# Residue replacements in an antibody Fv against an ESAT-6-like protein

Target, an ESAT-6-like protein from Actinomycetota: MSMYGANPEQLARLGTTLKQQMETINSLMGTVTSVLGGTTWVGPARDQFEGDWNSTFRSALNRLSQAFEAAGQDCVLRSQDLQRVMGAR

Starting Fv: VH: QVQLLESGGGLVQPGRSLRLSCAASGFTIDDYDMHWVRQPPGKGLEWVSGSYSELGARVYADSVKGRFTISRDSAKNSLHLQMNSLRVEDTALYYCAKEDDGDDDDDDYLNAFDIWGQGTMVTVSS VL: AIRMTQSPSSLSASVGDRVTITCRASQSINGFLNWYQQKPGKAPNLLIYAESKLASGVPSRFSGSGSGTDFTLTISSLQPEDFATYYCQQSKKLTRTFGGGTKVEIK

Here is the predicted structure of the unmutated complex.
């Protein structure tokens, strides 16, 4: 089980998958924003939800999207570096 | 009394290197995402690089990728930009900027650059 | 990288005028858009964050609006101290980008 830190092909697939999930999160944010904007709803509960959405939920989702962006890129770069090192040996 | 102070700019020939520093006071630099933004004389703002503290990520604009390296020095409470293989088009005023983390209530500027330094000028000329 | 297209590149207006500046993103940025004001010889200052929220100390004559890819900064009654260049910036992705800027000149 000592594989020099990672299997390069599996690491590259993880990276690609994380970038794909980034797109799913972005789509989710767009969908909720669109539906909320198109919904006839007035009152304190709506105002609370809109406030929570804009300040907390959307921000948390975007932070997760950015985390997948960073991790996905890192996985791909590490896979490429491992392949170079393993190929040179 | 939150402040950022850039230094290390100057006149250099193409192909040479410079190292910029940004000293932070009034806050712990490791707690925040930090950025370099440049502005060529008479032109607009261009984001150069970001160091994302919690994500542990360092990202670069395509125009500088492979030539510039962003880093932090926790002991000096400072941000740095190592600029290698400089080109004439790298000529600009270089700003250091702090990103607000959106952690607190009414005064948080989520994902925006709330504190800027005054910049350090880099001139790359034959 | 997300391209930010800002228009106009410059404008002239009189004190008291309503000024509108637009910013268009090459893809949806879900409201993660900031506006900065920069006066000559000075560093930029944050004006608006999260599309429409005013930074502390910013006068109420400034407002932001938009959706998806299209964003607007409005100055409802232009004042002499508003002579500056304005930049939009997306904070959706880790690779941040600015618009090209709009220089506002007072007639």
């Amino acid at each position: 089980m000592s594989m020099y830190g990672a299997n390069p092909e599996q690491l590259a697939r993880l990276g690609t998958t994380l970038k794909q999930q980034m797109e799913t999160i972005n789509s989710l944010m767009g969908t909720v924003t669109s539906v909320l904007g198109g919904t006839t709803w007035v009152g304190p509960a709506r105002d609370q939800f809109e406030g929570d959405w804009n300040s907390t939920f959307r921000s948390a989702l975007n932070r997760l999207s950015q985390a997948f962006e960073a991790a996905g890129q890192d996985c791909v770069l590490r896979s490429q570096d491992l392949q170079r090192v393993m190929g040179a040996r | 009394q939150v402040q950022l102070l850039e230094s290390g700019g100057g006149l250099v020939q193409p192909g040479r290197s410079l190292r910029l520093s940004c000293a932070a006071s009034g806050f712990t630099i490791d707690d925040y995402d930090m950025h370099w933004v440049r502005q060529p004389p008479g032109k607009g703002l261009e984001w150069v690089s970001g160091s994302y503290s919690e994500l542990g990520a360092r990202v670069y604009a395509d125009s500088v990728k492979g030539r510039f390296t962003i880093s932090r020095d926790s002991a000096k409470n400072s941000l740095h930009l190592q600029m290698n293989s400089l080109r004439v088009e790298d000529t600009a005023l270089y700003y250091c900027a702090k990103e607000d983390d959106g952690d607190d209530d009414d005064d948080d500027y989520l994902n925006a650059f709330d504190i800027w330094g005054q910049g350090t000028m880099v001139t790359v000329s034959s | 990288a997300i391209r930010m297209t800002q228009s106009p590149s410059s404008l002239s207006a009189s004190v008291g005028d309503r000024v509108t500046i637009t910013c268009r993103a090459s893809q949806s940025i879900n409201g993660f858009l900031n506006w900065y004001q920069q006066k000559p010889g000075k560093a930029p200052n944050l004006l608006i964050y999260a599309e429409s929220k005013l930074a502390s100390g910013v006068p109420s004559r400034f407002s932001g609006s938009g959706s998806g890819t299209d964003f607007t900064l409005t100055i409802s009654s232009l004042q002499p101290e508003d002579f500056a260049t304005y930049y939009c910036q997306q904070s959706k992705k880790l690779t941040r980008t600015f618009g090209g800027g709009t220089k506002v000149e007072i007639k």

The site is a helical surface that includes target N26, R58, S59, N62, R63, Q66, A67, E69 and A70. The starting Fv meets it through CDR-L1, CDR-L3, CDR-H2 and CDR-H3. Binder residues are marked VH or VL, and numbering is sequential along each chain. All structures and binding changes are computed, not measured.

## VL G31A, F32L and T95R

VL F32 rests against target R58, S59 and N62, while VL G31 grazes target R58 and VL T95 grazes target E69. The predicted call is far worse, so the starting Fv remains the parent sequence. No reliable pose emerges. Losing the aromatic ring may cost packing, but the three effects cannot be separated.

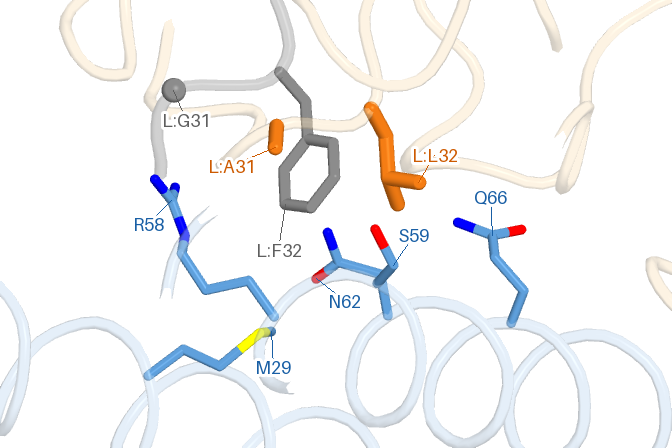
VL F32L and G31A, with old side chains in gray, new ones in orange, and target M29, R58, S59, N62 and Q66 in blue. These views use one predicted model apiece and draw its polar contacts as dashes; the description keeps to bonds found in a majority of the models.

## VL S91A and L94T

The VL S91 backbone hydrogen-bonds to target Q66. VL L94 lies against target Q66, E69 and A70, and its backbone bonds to that glutamate. If these replacements go ahead, the parent sequence is expected to remain the better binder. The new contacts are uncertain, and neither replacement can be singled out.

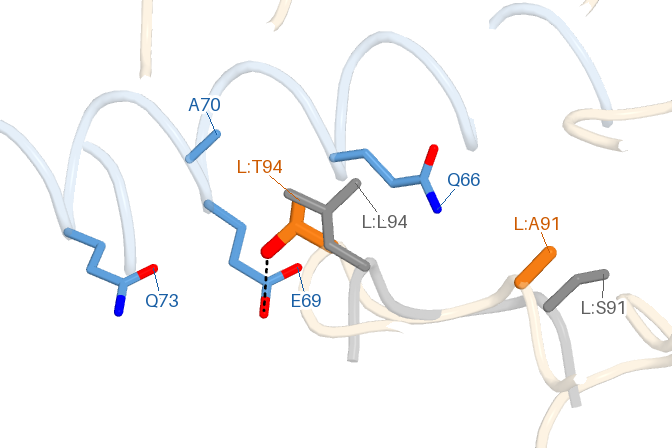
VL L94T and S91A with target Q66, E69, A70 and Q73.

## VH E54S with VL N30D and K92R

VH E54 has no stable contact, the VL N30 backbone bonds to target R58, and VL K92 hydrogen-bonds to target N26, N62 and Q66. The model output is impaired binding relative to the parent sequence. The pose is unresolved, though the bulkier arginine may disturb the hydrogen bonds around VL 92.

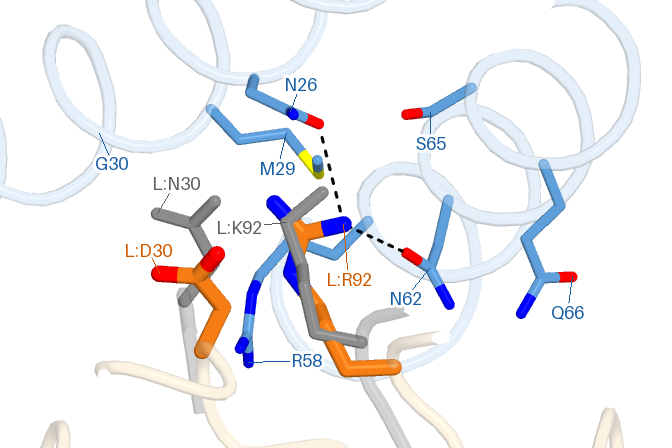
VL K92R and N30D with target N26, R58, N62 and Q66.

## VH L55F with VL F32Y

VH L55 sits against target Q66 and A67, and VL F32 against target R58, S59 and N62. Within the binder, this pair greatly decreases predicted affinity. The Fv cannot be placed with confidence. Both side chains grow, so crowding is a possible cause.

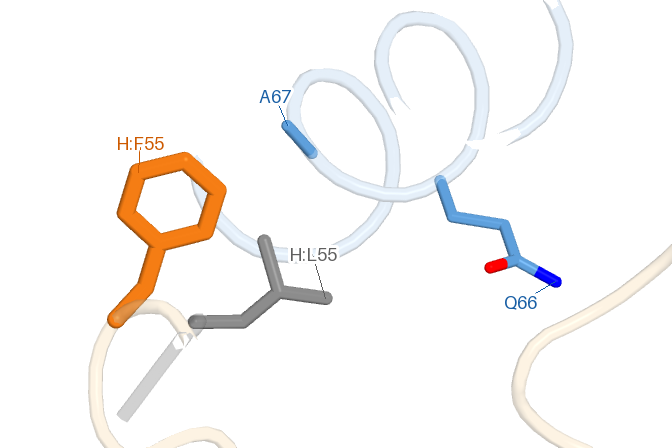
VH L55F, laid onto the parent sequence's pose, with target Q66 and A67.

## VL G31I and L94T

VL G31 only brushes target R58, whereas VL L94 covers target Q66, E69 and A70. Here the replacements lower predicted binding. No dependable structure shows why, although a branched isoleucine may fit poorly where glycine allows the loop freedom.

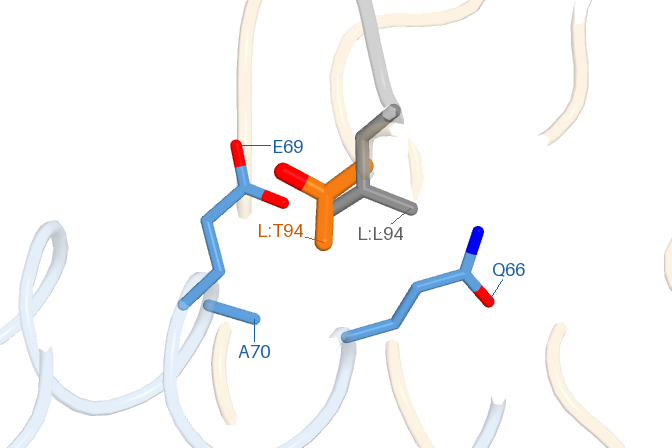
VL L94T with target Q66, E69 and A70.

## VH L55Y with VL S91H

Both original residues meet target Q66, VH L55 by packing and VL S91 through its backbone. If the pair is introduced, the computed verdict is impairment. The new contacts are undetermined; either ring might be too bulky beside target Q66.

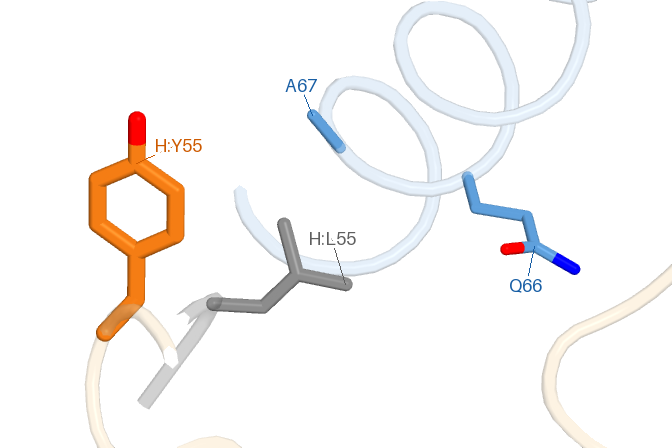
VH L55Y, laid onto the parent sequence's pose, with target Q66 and A67.

## VH G102E with VL S91T

VH G102 lightly touches target R63, and the VL S91 backbone bonds to target Q66. The predicted call is no difference, and the parent sequence stays.

VH E102 forms a salt bridge with target R63, VL T91 keeps the backbone bond, and VL N30 gains a bond to the target N26 backbone. However, VL K92 loses its hydrogen bonds to target N26 and N62, so gains and losses may cancel.

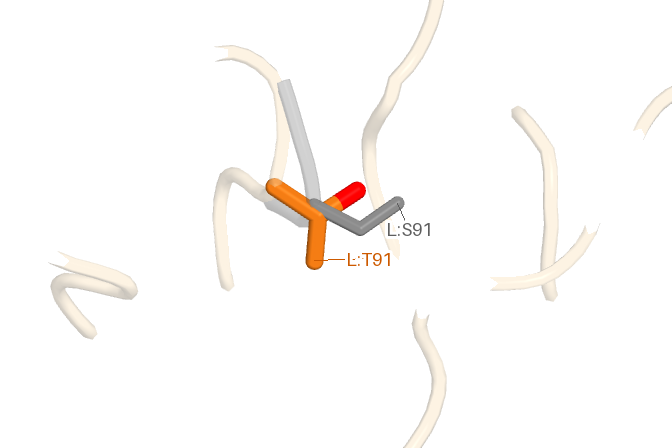
VL S91T, with no target residue near enough to be drawn.

## VH L55S with VL K93S and L94T

VH L55 contacts target Q66 and A67, VL K93 leans on target E69, and VL L94 spans target Q66, E69 and A70. If these replacements go ahead, the design is expected only to match the parent sequence, which is retained.

VH S55 merely grazes target A70, while VL S93 and T94 hydrogen-bond to target E69. VL K92 trades its backbone bond to target N62 for packing. New polar contacts plausibly offset lost nonpolar ones, and VL L94T appears tolerable in this company.

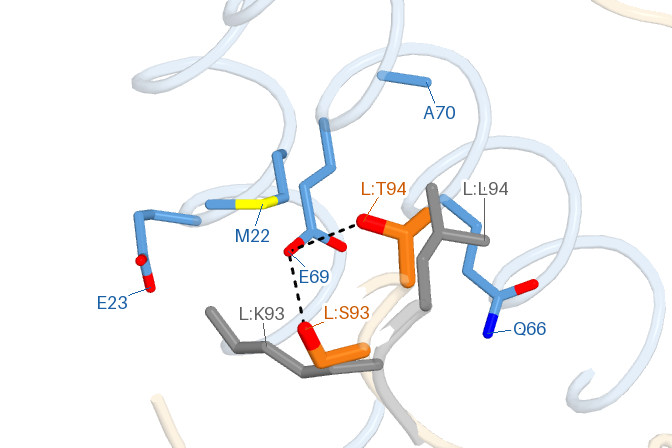
VL L94T and K93S with target M22, E23, Q66, E69 and A70.

## VH L110N with VL G31A and F32Y

VH L110 lies against target S59, VL G31 skims target R58, and VL F32 touches both along with target N62. The model output is severely impaired binding, without a trustworthy pose. Each large loss so far includes a VL F32 replacement, suggesting a close fit around the phenylalanine, although none of these designs changes it alone.

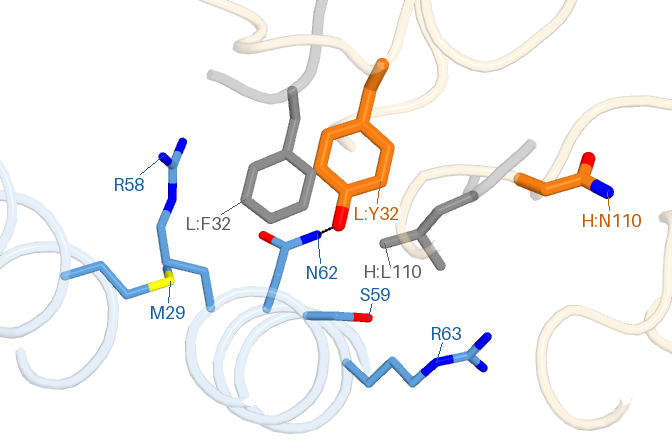
VL F32Y and VH L110N with target M29, R58, S59, N62 and R63.

## VH G102Y

VH G102 makes only glancing contact with target R63. Within the binder, this change does not alter predicted affinity and is not kept. The tyrosine also just brushes that arginine, so its ring seems to add little interface.

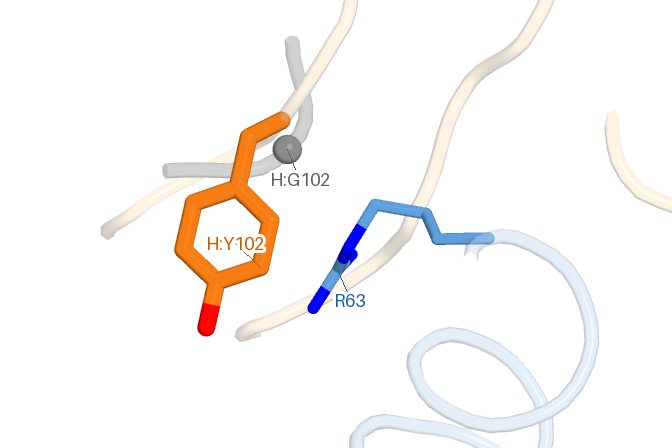
VH G102Y with target R63.

## VH L55M

VH L55 rests on target Q66 and A67. Here the replacement keeps predicted binding steady, and leucine stays. Methionine covers the same residues, probably because it is also nonpolar and similar in size.

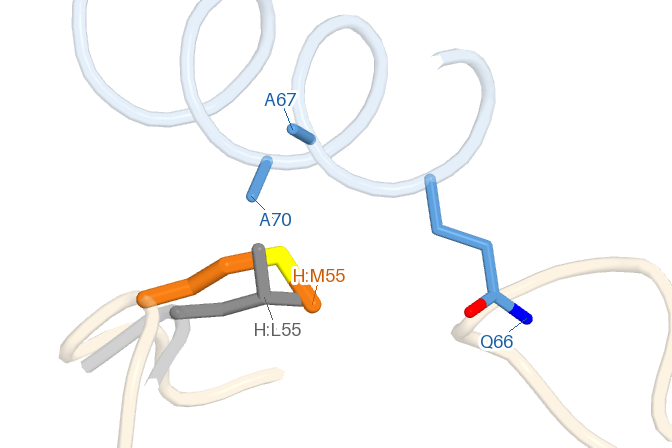
VH L55M with target Q66, A67 and A70.

## VL K92H

VL K92 lies against target N26, hydrogen-bonds to target N26 and N62, and bonds through its backbone to target N62 and Q66. If histidine is introduced, the computed verdict is improvement, and this design becomes the parent sequence.

VL H92 keeps these contacts except the hydrogen bond to target N26, so the contacts alone do not explain the gain. A compact polar ring may be less costly to hold between the target's asparagines than a flexible, charged lysine.

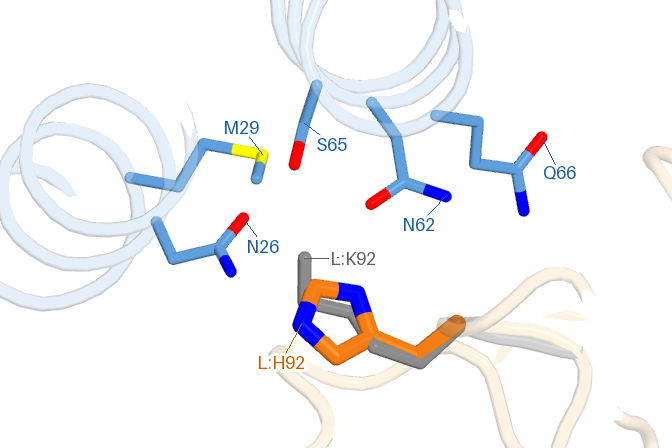
VL K92H with target N26, M29, N62, S65 and Q66.

## VH N111Y

VH N111 has no persistent contact with the target. The predicted call is no difference, so the parent sequence is unchanged. The tyrosine reaches the target S59 backbone with a hydrogen bond, which apparently is not enough by itself.

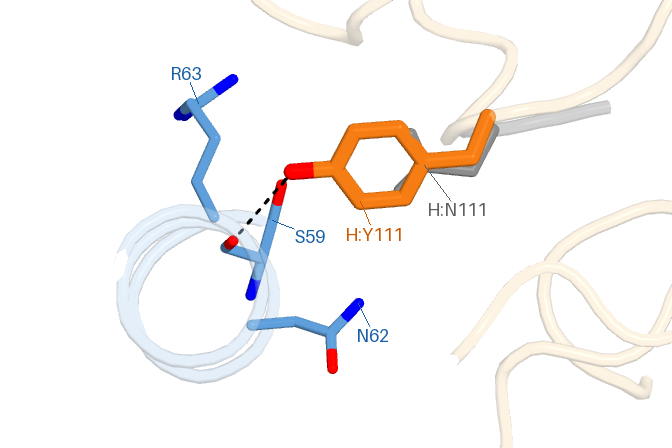
VH N111Y with target S59, N62 and R63.

## VH L110Q and N111Y

VH L110 rests on target S59, while VH N111 has no steady partner. If both replacements go ahead, the parent sequence is expected to be outperformed, and both are carried forward.

VH Q110 hydrogen-bonds to the target S55 backbone. VH Y111 bonds to the backbone of target S59 and R63 and lies against target S59 and N62. The VH G102 backbone gains a bond to target S59, and VL H92 gains one to target N26 while losing its backbone bond to target N62. Since the tyrosine alone is neutral, glutamine may let the ring settle against the helix, although VH L110Q is not tested alone.

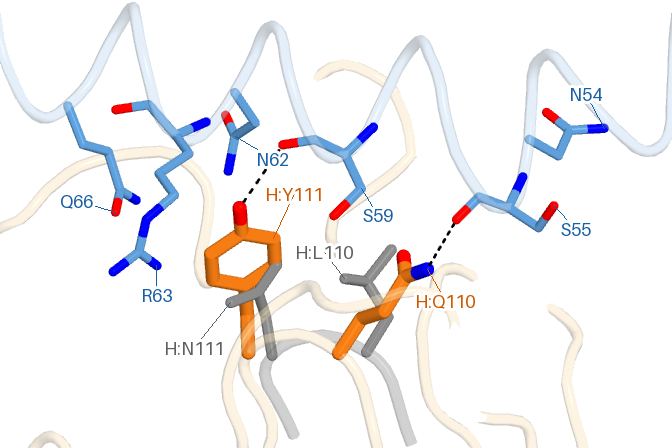
VH N111Y and L110Q with target S55, S59, N62 and R63.

## VH E54D and R58E with VL S91G

Neither VH E54 nor VH R58 steadily contacts the target, and the VL S91 backbone bonds to target Q66. The model output is improved binding, and all three replacements join the parent sequence.

VH D54 forms a salt bridge with target R63, VH E58 has no stable contact, and VL G91 keeps the backbone bond. Packing extends from VH L55 to target R63 and from VH Y111 to target Q66. VL H92 regains its backbone bond to target N62 but loses its bond to target N26, and the bonds from VH G102 and Q110 disappear. The shorter acid may suit the target arginine, and glycine may allow closer seating, but neither effect is isolated.

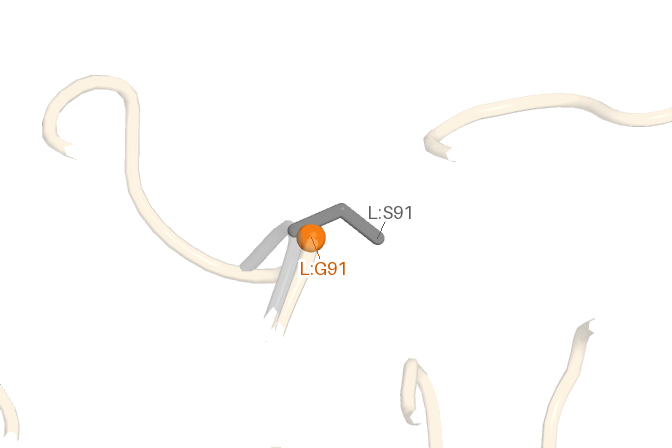
VL S91G, with no target residue close enough to appear.

## VH D33N with VL F32I and L94Y

In the parent sequence, VH D33 forms a salt bridge with target R63. VL F32 covers target R58, S59 and N62, and VL L94 covers target Q66, E69 and A70. Within the binder, these changes sharply decrease predicted affinity and are dropped. No pose is convincing; removing a charge while reshaping two packing residues plausibly disrupts much of the interface.

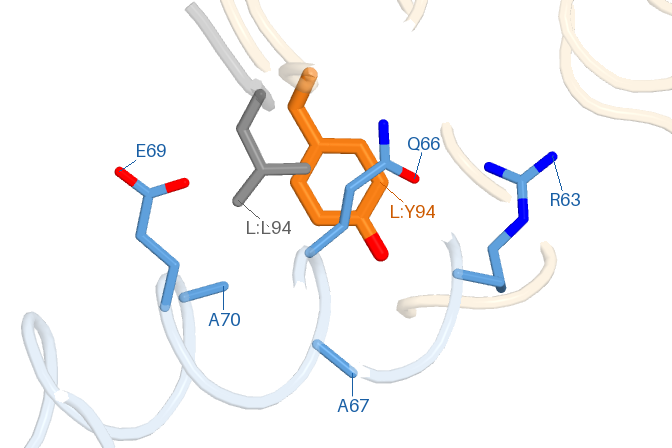
VL L94Y with target R63, Q66, A67, E69 and A70.

## The final design and what the predictions favor

The best design carries VH E54D, R58E, L110Q and N111Y with VL S91G and K92H. It is predicted to bind far better than the starting Fv, and its interface is modelled with moderate confidence.

Final Fv: VH: QVQLLESGGGLVQPGRSLRLSCAASGFTIDDYDMHWVRQPPGKGLEWVSGSYSDLGAEVYADSVKGRFTISRDSAKNSLHLQMNSLRVEDTALYYCAKEDDGDDDDDDYQYAFDIWGQGTMVTVSS VL: AIRMTQSPSSLSASVGDRVTITCRASQSINGFLNWYQQKPGKAPNLLIYAESKLASGVPSRFSGSGSGTDFTLTISSLQPEDFATYYCQQGHKLTRTFGGGTKVEIK

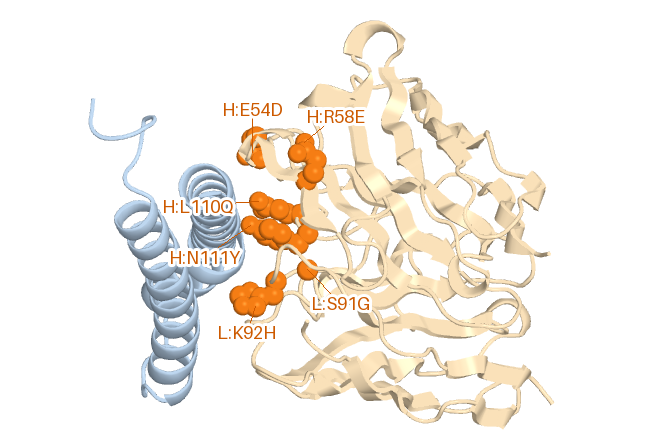
The final complex, with the target in pale blue, the binder in pale orange, and side chains that differ from the start as orange spheres.

In VL, the predictions favor phenylalanine at 32 against target R58, S59 and N62, and histidine at 92 beside target N26 and N62. VL G91, H92 and L94 supply backbone hydrogen bonds along target N62, Q66 and E69, with the leucine adding nonpolar packing. VL N30 contacts target N26, M29 and R58, and VL K93 pairs with target E23.

In VH, they favor aspartates at 33 and 54 to pair with target R63, which also has the like-charged VL R96 nearby. Tyrosine at VH 111 lies along the helix and is favored together with glutamine at VH 110. Leucine or methionine suits VH 55, while larger side chains at VH 102 bring no evident gain.

The predictions argue most consistently against replacing VL F32, even with tyrosine. Aromatic residues at VH 55, VL 91 or VL 94, and replacements of VL G31, also appear only in poorer designs. These cautions all come from combined replacements, so their individual costs remain uncertain.